Q: The target is Peptidase M15A C-terminal domain-containing protein: MLNKYFKRKEFACRCGCGTSTVDAELLQVVTDVREHFGVPVVITSGHRCAKHNANVGGAKNSMHLTGKAADIKVQGITPYRVWSYLTARYPNRYGIGSYQNFTHIDVRDGCARW

The starting antibody Fv, numbered sequentially along each chain, is: VH: QVQLQESGPGLVKPSETLSLTCTVSGGSISAAFVDWGWIRQPPGKGLEWIGSIYSGGYTEYNPSLKSRVTISVDTSKNQFSLKMNSMTAADTAVYYCARETLVLGANSSTRNSYAFDYWGQGTLVTVSS VL: QSALTQPPSVSGAPGQRVAISCTGSSANIGTLVSVHWYQQLPRTAPKLLIYGNSNRPSGVPDRFSGSQSGTSASLVITGLQPEDEADYFCQSDDISSDAEVFGTGTKVTVL

A model of the two together, with the target as the first chain:
């Protein structure tokens, strides 16, 4: 059990390698999103091994490779609204990206927006 | 429309390894947000979860069985498999394969879970000398 | 090792109401955890009957309903029919072990 809202399997790599590393700071940020919106959060991509990361076109040094990133959907909330919340909540921290079907969040040292 | 079918031997000798395969049709074993599980039921008794394999190959096992169970997936054949070592008479049961689907939490305090929405017909495995 | 506790059997006449309890602990039935229910007709595989405490899959009659309160869940069958004679199992997650846990099972007999 990771915490009261999330199991480790929700963050596991989708490629079949069996890896499921989840950074504690990332888990707190995703949990903050879950508590703020008060609705289910689906982890569409968590940990990605190097092979899977390459197959989905991820960056070579992607934060998904170390379990420090998650792509999430919040039920009934647009990816942009999630992005807006995270950006306002963490104005000078983390990588946060808005995509058509999900929001990306990673706990990098620094700040990146897209 | 998803269908599951168990296959494997109906008789296993004590101390030997059970090997079962589940063939999935009407859907892809690689579909997102579903997982694939094995459940058993001793004759006249209740259901016991053995373990599950999640999209991408991540496995979870019943702690009481973990030391002797391996679940694997073969995406090219649309199949997943169970191996259980060191079988004894207590392992005689009907073995089911099943699909798990994500169920979103009902309210703000409830975590996501998985329910078994499609089951195979089951295969009886008898452990006998 | 922890199973959810269900009564071994309940019975009712056609048209009557029966209720099946499923009792656990805060680790496997409570505000954090959903309960699912399965119907197993004689000599058949289980079938998902209720998911997420109270939702019915397509094709399940509305005379089946589920609820959850405290560390217990309940399946209610109203308007009992002869074809409802079956075994019923609850299922949840144990949040301490992340294991899937089934109830001990309840045989419903239609008199």
């Amino acid at each position: 059990m990771l915490n009261k809202y999330f199991k480790r399997k929700e963050f596991a790599c989708r490629c079949g390698c069996g890896t499921s590393t989840v950074d504690a700071e990332l888990l707190q940020v995703v949990t903050d999103v879950r508590e703020h919106f008060g609705v289910p959060v689906v982890i569409t991509s968590g940990h990605r091994c190097a092979k899977h990361n390459a197959n989905v076109g991820g960056a070579k040094n992607s934060m998904h490779l170390t379990g420090k990133a998650a792509d999430i959907k919040v039920q009934g909330i647009t990816p942009y609204r999630v992005w807006s919340y995270l950006t306002a909540r963490y104005p000078n921290r983390y990588g946060i990206g808005s995509y058509q079907n999900f929001t990306h969040i990673d706990v990098r040292d620094g700040c990146a927006r897209w | 429309q998803v269908q599951l079918q168990e296959s494997g031997p109906g008789l296993v000798k004590p101390s030997e390894t059970l090997s079962l395969t589940c063939t999935v049709s009407g859907g892809s074993i690689s579909a997102a947000f579903v997982d694939w599980g094995w459940i058993r039921q001793p004759p006249g008794k209740g259901l016991e979860w053995i373990g599950s394999i999640y999209s991408g190959g991540y496995t979870e096992y019943n702690p009481s069985l973990k030391s002797r169970v391996t679940i694997s997936v073969d995406t090219s054949k649309n199949q997943f498999s169970l191996k259980m070592n060191s079988m004894t008479a207590a392992d005689t049961a009907v073995y089911y394969c099943a699909r798990e689907t994500l169920v979103l939490g009902a309210n703000s305090s409830t975590r996501n879970s998985y329910a078994f929405d499609y089951w195979g017909q089951g295969t009886l495995v008898t452990v006998s000398s | 090792q922890s199973a959810l506790t269900q009564p071994p059997s309940v019975s009712g006449a056609p048209g009557q109401r029966v209720a099946i309890s499923c009792t656990g602990s805060s680790a496997n039935i409570g505000t954090l955890v959903s309960v699912h229910w399965y119907q197993q007709l004689p000599r058949t595989a289980p079938k998902l009957l209720i998911y997420g405490n109270s939702n019915r899959p397509s094709g399940v009659p509305d005379r089946f309903s589920g609820s959850q309160s405290g560390t217990s869940a309940s399946l209610v069958i109203t308007g009992l029919q002869p074809e409802d004679e079956a075994d019923y199992f609850c299922q949840s997650d144990d949040i301490s072990s992340d294991a899937e846990v089934f109830g001990t099972g309840t045989k419903v007999t239609v008199l």

A: Every structure and every shift in binding here comes from prediction, not measurement.

Q: The first round makes VH G57→T, E60→Q and Y114→L. VH G57 grazes target G16, VH E60 grazes target K9, and VH Y114 rests against that lysine. What happens?

A: The variant scores below the starting design, which remains the template. It has no reliable pose, so the cause is unclear, though losing an acid and an aromatic ring beside K9 may hurt.

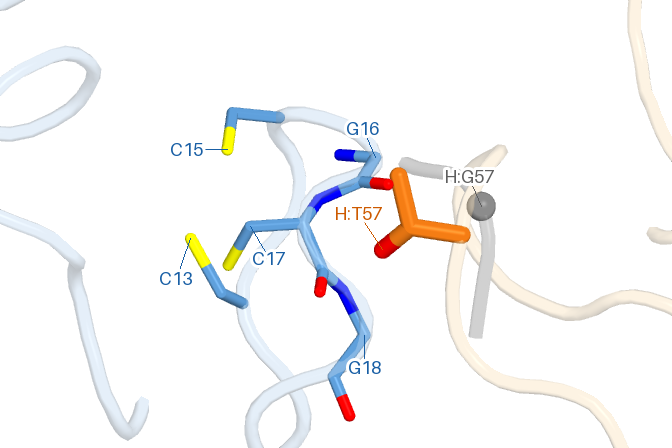
VH G57→T on the template's pose near target C15, G16 and C17, with the old side chain gray, the new orange and the target blue. Here and below, any dashes link polar atoms that lie close in one sampled model; the discussion ignores those that don't recur across predictions.

Q: What about VH S55→Q with VL D98→Y? The serine brushes target R14; the aspartate touches target M1 and K7 and hydrogen-bonds to M1's backbone.

A: That scores below the template, again without a dependable pose. Tyrosine may be a poor substitute for a small acid near K7.

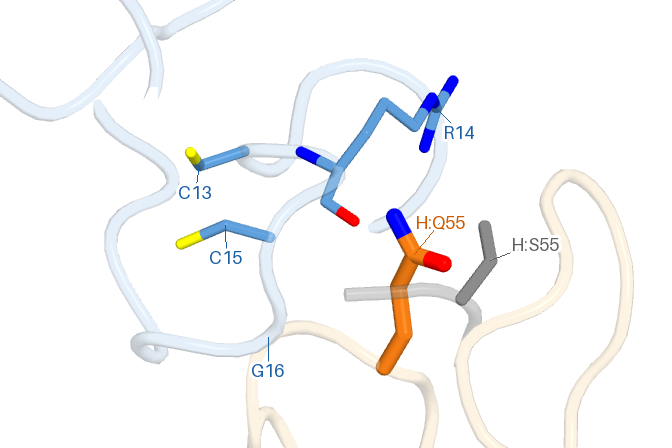
VH S55→Q near target R14 and C15.

Q: Next come VH G56→V and Y114→E. The glycine forms a backbone-to-backbone hydrogen bond with target C17, and the tyrosine lies against target K9.

A: The pair scores below the template, and its placement is uncertain. Valine may crowd the close backbone approach that glycine allows.

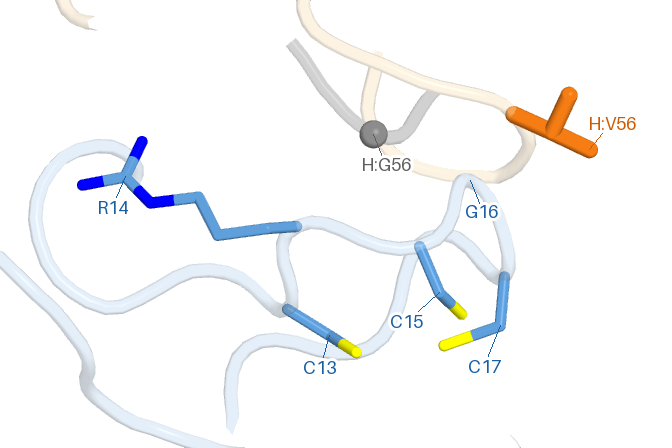
VH G56→V on the template's pose near target C15, G16 and C17.

Q: And VH F33→M with VL D93→E? The phenylalanine sits on target V42 and T44, and the aspartate forms a salt bridge with target K7.

A: This scores above the template and replaces it. The methionine keeps V42 but not T44, and the glutamate keeps the bridge. Extra flexibility or reach may help, but neither edit can be credited separately.

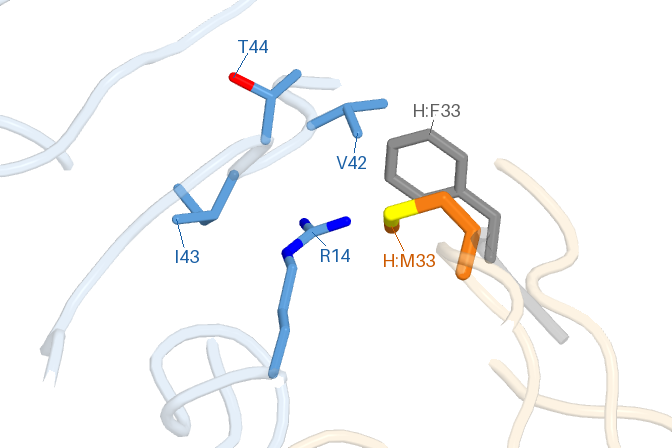
VH F33→M near target V42 and T44.

Q: VH A32, in CDR-H1, only skims target R14. How does A32→W fare?

A: It scores level with the template and is dropped. The ring covers target R14 and T44, and VH L104 gains target Q75, but VH M33 loses target V42, perhaps cancelling the gains.

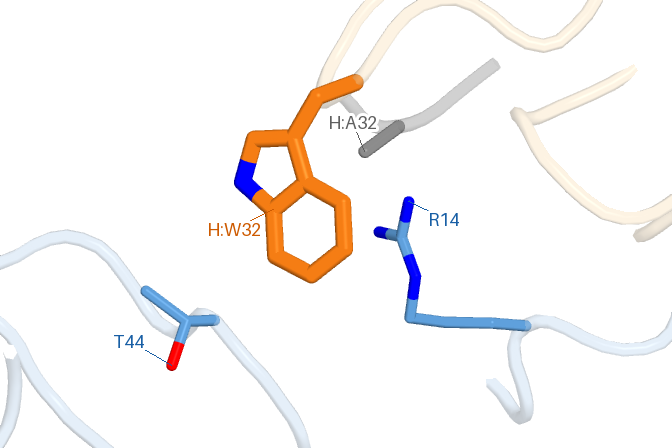
VH A32→W beside target R14 and T44.

Q: What does VH S109→T do, at a CDR-H3 position with no consistent contact?

A: The score hardly moves, so serine stays. Threonine only brushes target Y5 and R34, probably too lightly to matter.

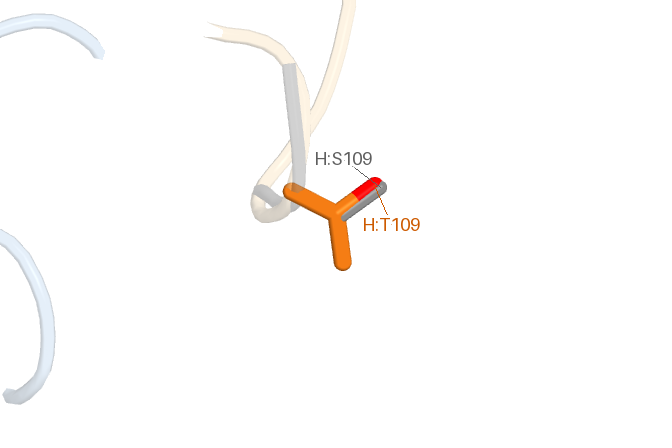
Close-up of VH S109→T.

Q: Its neighbor hydrogen-bonds to target R34 through its own backbone. What comes of VH T110→Q?

A: Scoring above the template, it is carried forward. The backbone bond persists, while VH L104 gains target Q75 and VL I95 gains target M1. Glutamine adds no contact itself, so it may act by resettling the loop.

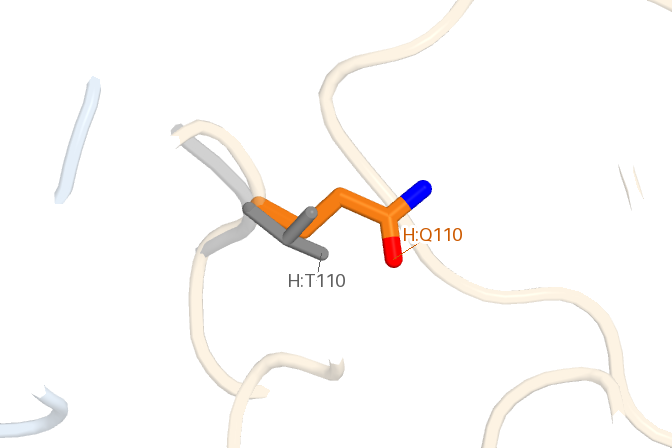
Close-up of VH T110→Q.

Q: Now VH A32→W returns with VH D35→Y and VL T31→E. The alanine skims target R14, the aspartate salt-bridges target K9, and the threonine has no steady partner.

A: It scores about even, and the template stands. The tryptophan meets T44, the tyrosine lies against K9, and the glutamate finds no partner. The backbone bond to target G16 passes from VH G56 to VH Y58. New packing may merely offset the lost salt bridge.

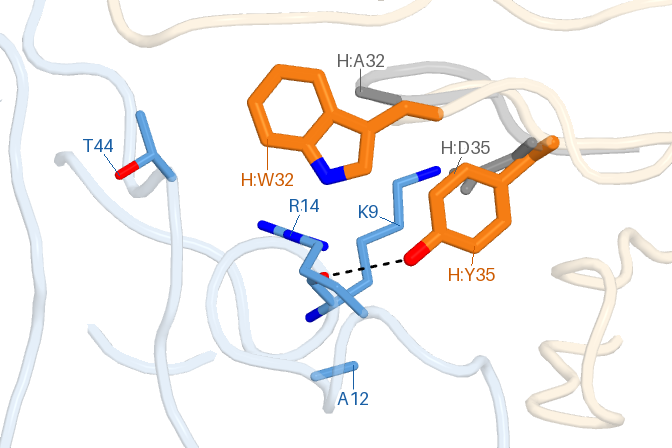
VH D35→Y and A32→W near target K9, R14 and T44.

Q: How about VH S108→V with VL D98→E? The serine touches target G38 and its backbone bonds to target R34; the aspartate holds target M1 and K7.

A: Together they score below the template. Both positions keep their contacts, and VH N112 gains a hydrogen bond to target E10, so the contacts do not explain the drop.

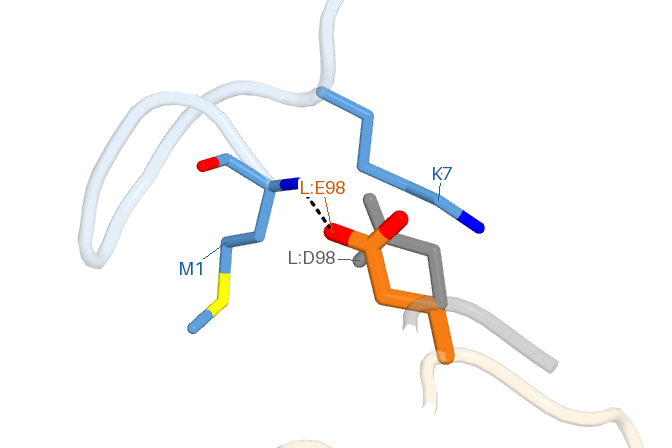
VL D98→E beside target M1 and K7.

Q: The next round pairs VH Y58→F with L104→F. The tyrosine nestles among target R8, K9, A12 and S20, and the leucine meets target P40 and Q75.

A: The result scores far below the template, with no trustworthy pose. The tyrosine's hydroxyl may suit its largely polar surroundings, or a rigid ring may not fit at VH 104.

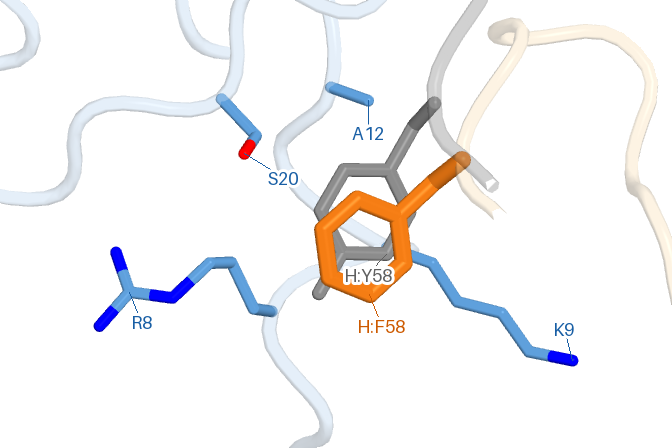
VH Y58→F among target R8, K9, A12 and S20.

Q: And VH A115→S, where alanine makes no lasting contact?

A: The score is essentially unchanged, and alanine stays. Serine makes no lasting contact either, which probably explains it.

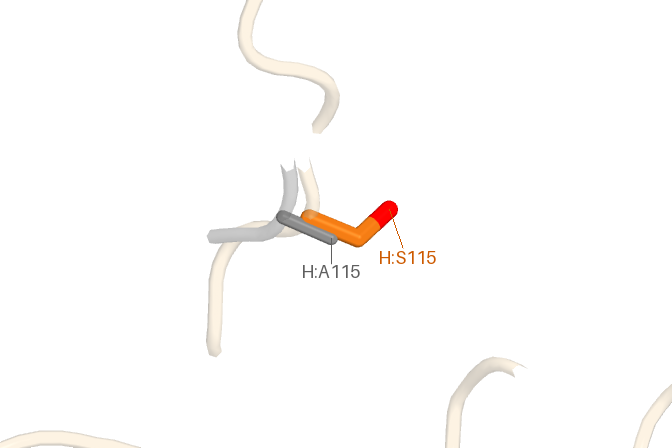
Close-up of VH A115→S.

Q: What if VH A32→W and D35→Y come with VH Y54→N? The template's residues there skim target R14, salt-bridge target K9 and rest on target A12, respectively.

A: This scores far above the template, and all three edits are kept. The tryptophan covers R14 and T44, the new tyrosine lies along K9 and hydrogen-bonds to its backbone, and the asparagine bonds to target C13's backbone. VH S55 and G56 gain bonds to R14's backbone, although VH G56 releases target G16 and VH E60 loses its salt bridge with K9.

The same tryptophan and tyrosine scored level alongside VL T31→E. That points to the asparagine, whose smaller, polar side chain may let CDR-H2 settle against the target's cysteine-rich loop, though it is never tried alone.

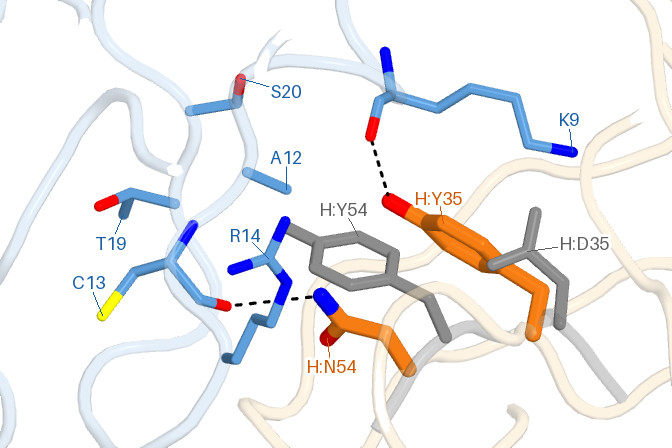
VH Y54→N and D35→Y near target K9, C13 and R14.

Q: Then come VH G57→S, L104→I and R111→I. The glycine grazes target G18, and the leucine meets target P40 and Q75. The arginine bonds to target N3's backbone and lies on target Y5 and K7, despite sharing K7's charge.

A: They score far below the template. The serine still grazes G18 and VH I104 adds target V42, but VH I111 touches only target M1 and Y5. VH G56 loses its bond to target R14, and VL L32 leaves target K4. The lost hydrogen bonds may outweigh any relief from charge repulsion.

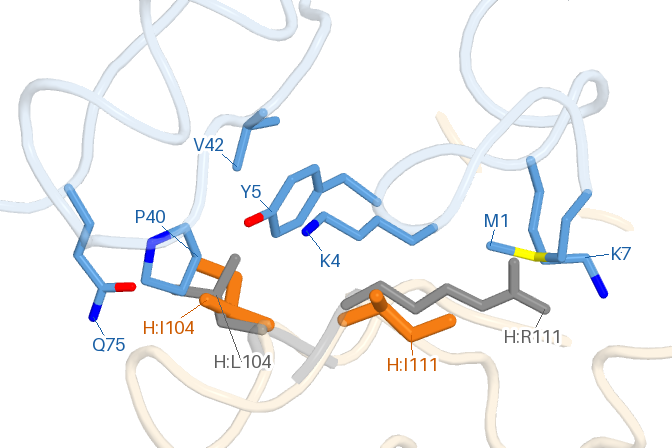
VH R111→I and L104→I near target Y5, K7, P40 and Q75.

Q: What of VH S109→L with VL D98→W? The serine brushes target Y5 and R34; the aspartate touches target M1 and K7, bonding to M1's backbone.

A: Against the template, this scores far below. Leucine adds nothing, and tryptophan keeps the packing but loses the hydrogen bond. VH R111 also loses target N3, so weaker anchoring of the target's N-terminus is a plausible cause.

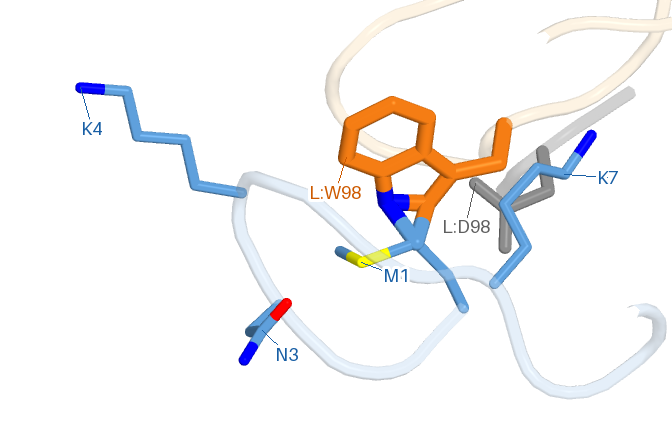
VL D98→W near target M1 and K7.

Q: Consider VH S109→I, VH N112→D and VL L32→R. The serine brushes target Y5 and R34, the asparagine hydrogen-bonds to target K7, E10 and V41, and the leucine touches target K4.

A: The combination scores far below the template and has no reliable pose. Aspartate cannot donate side-chain hydrogen bonds and would face acidic E10, while arginine would face basic K4. Either mismatch could contribute.

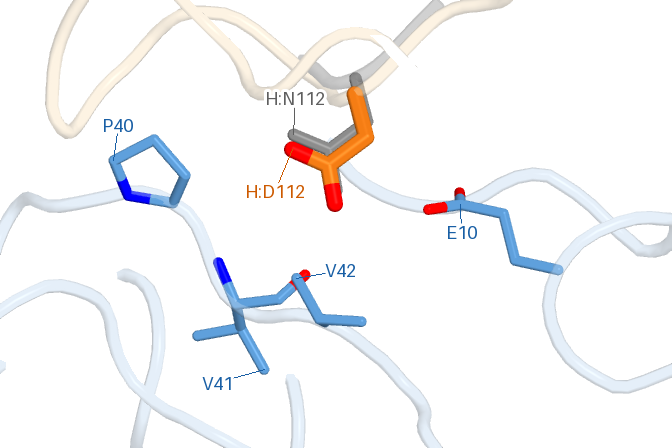
VH N112→D on the template's pose near target E10 and V41.

Q: And VH G56→R with E100→D? The glycine's backbone bonds to those of target R14 and G18, and the glutamate salt-bridges target K9.

A: This scores far below the template. The arginine lies on target R14 and C15, with its backbone bond now to target G16. The shorter acid barely reaches K9, though VH E60 regains its bridge. VH N54, S55 and R111 lose their bonds to the target's backbone, suggesting a displaced interface.

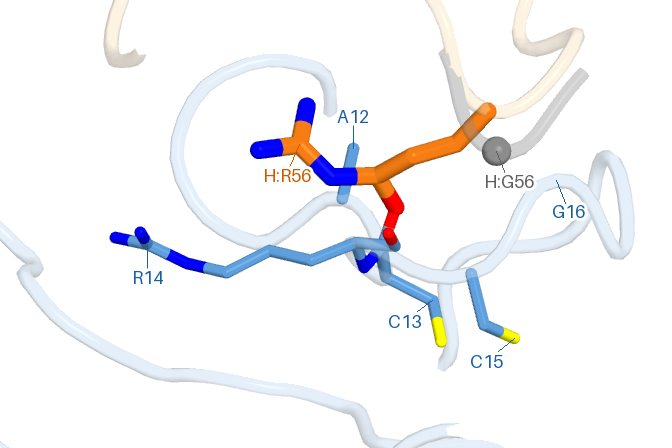
VH G56→R near target R14, C15 and G16.

Q: Which design is best overall?

A: The one carrying VH A32→W, F33→M, D35→Y, Y54→N and T110→Q, plus VL D93→E. It scores far above the start, with moderate confidence in its predicted interface.

Its sequence is: VH: QVQLQESGPGLVKPSETLSLTCTVSGGSISAWMVYWGWIRQPPGKGLEWIGSINSGGYTEYNPSLKSRVTISVDTSKNQFSLKMNSMTAADTAVYYCARETLVLGANSSQRNSYAFDYWGQGTLVTVSS VL: QSALTQPPSVSGAPGQRVAISCTGSSANIGTLVSVHWYQQLPRTAPKLLIYGNSNRPSGVPDRFSGSQSGTSASLVITGLQPEDEADYFCQSEDISSDAEVFGTGTKVTVL

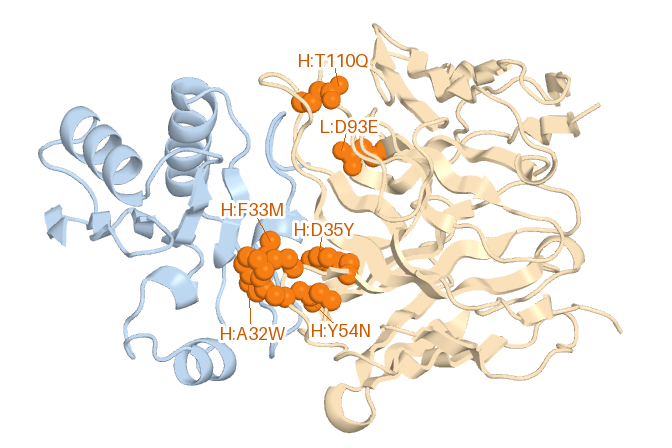
The final complex, with the target pale blue, the binder pale orange and changed side chains as orange spheres.

Q: What does this target want from a binder?

A: The predictions favor surrounding target K9 with tyrosines at VH 35, 58 and 114 and glutamates at VH 100 and VL 100. Along the target's C13 to G18 loop, they favor small hydrogen-bonding residues, VH N54, S55 and G56, with VH W32 covering target R14 and T44.

In CDR-H3, they favor leucines at VH 102 and 104 against target V42 and P40, backbone bonds from VH S108 and Q110 to target R34, a long hydrogen-bond donor at VH 111 and a neutral amide at VH 112. VL E93 and D98 supply acids near target K7 and M1.

Avoid bulk at VH 56, aromatics at VL 98, a shorter acid at VH 100, and like charges facing target E10 or K4. These cautions are inferences, since each such edit comes bundled with others.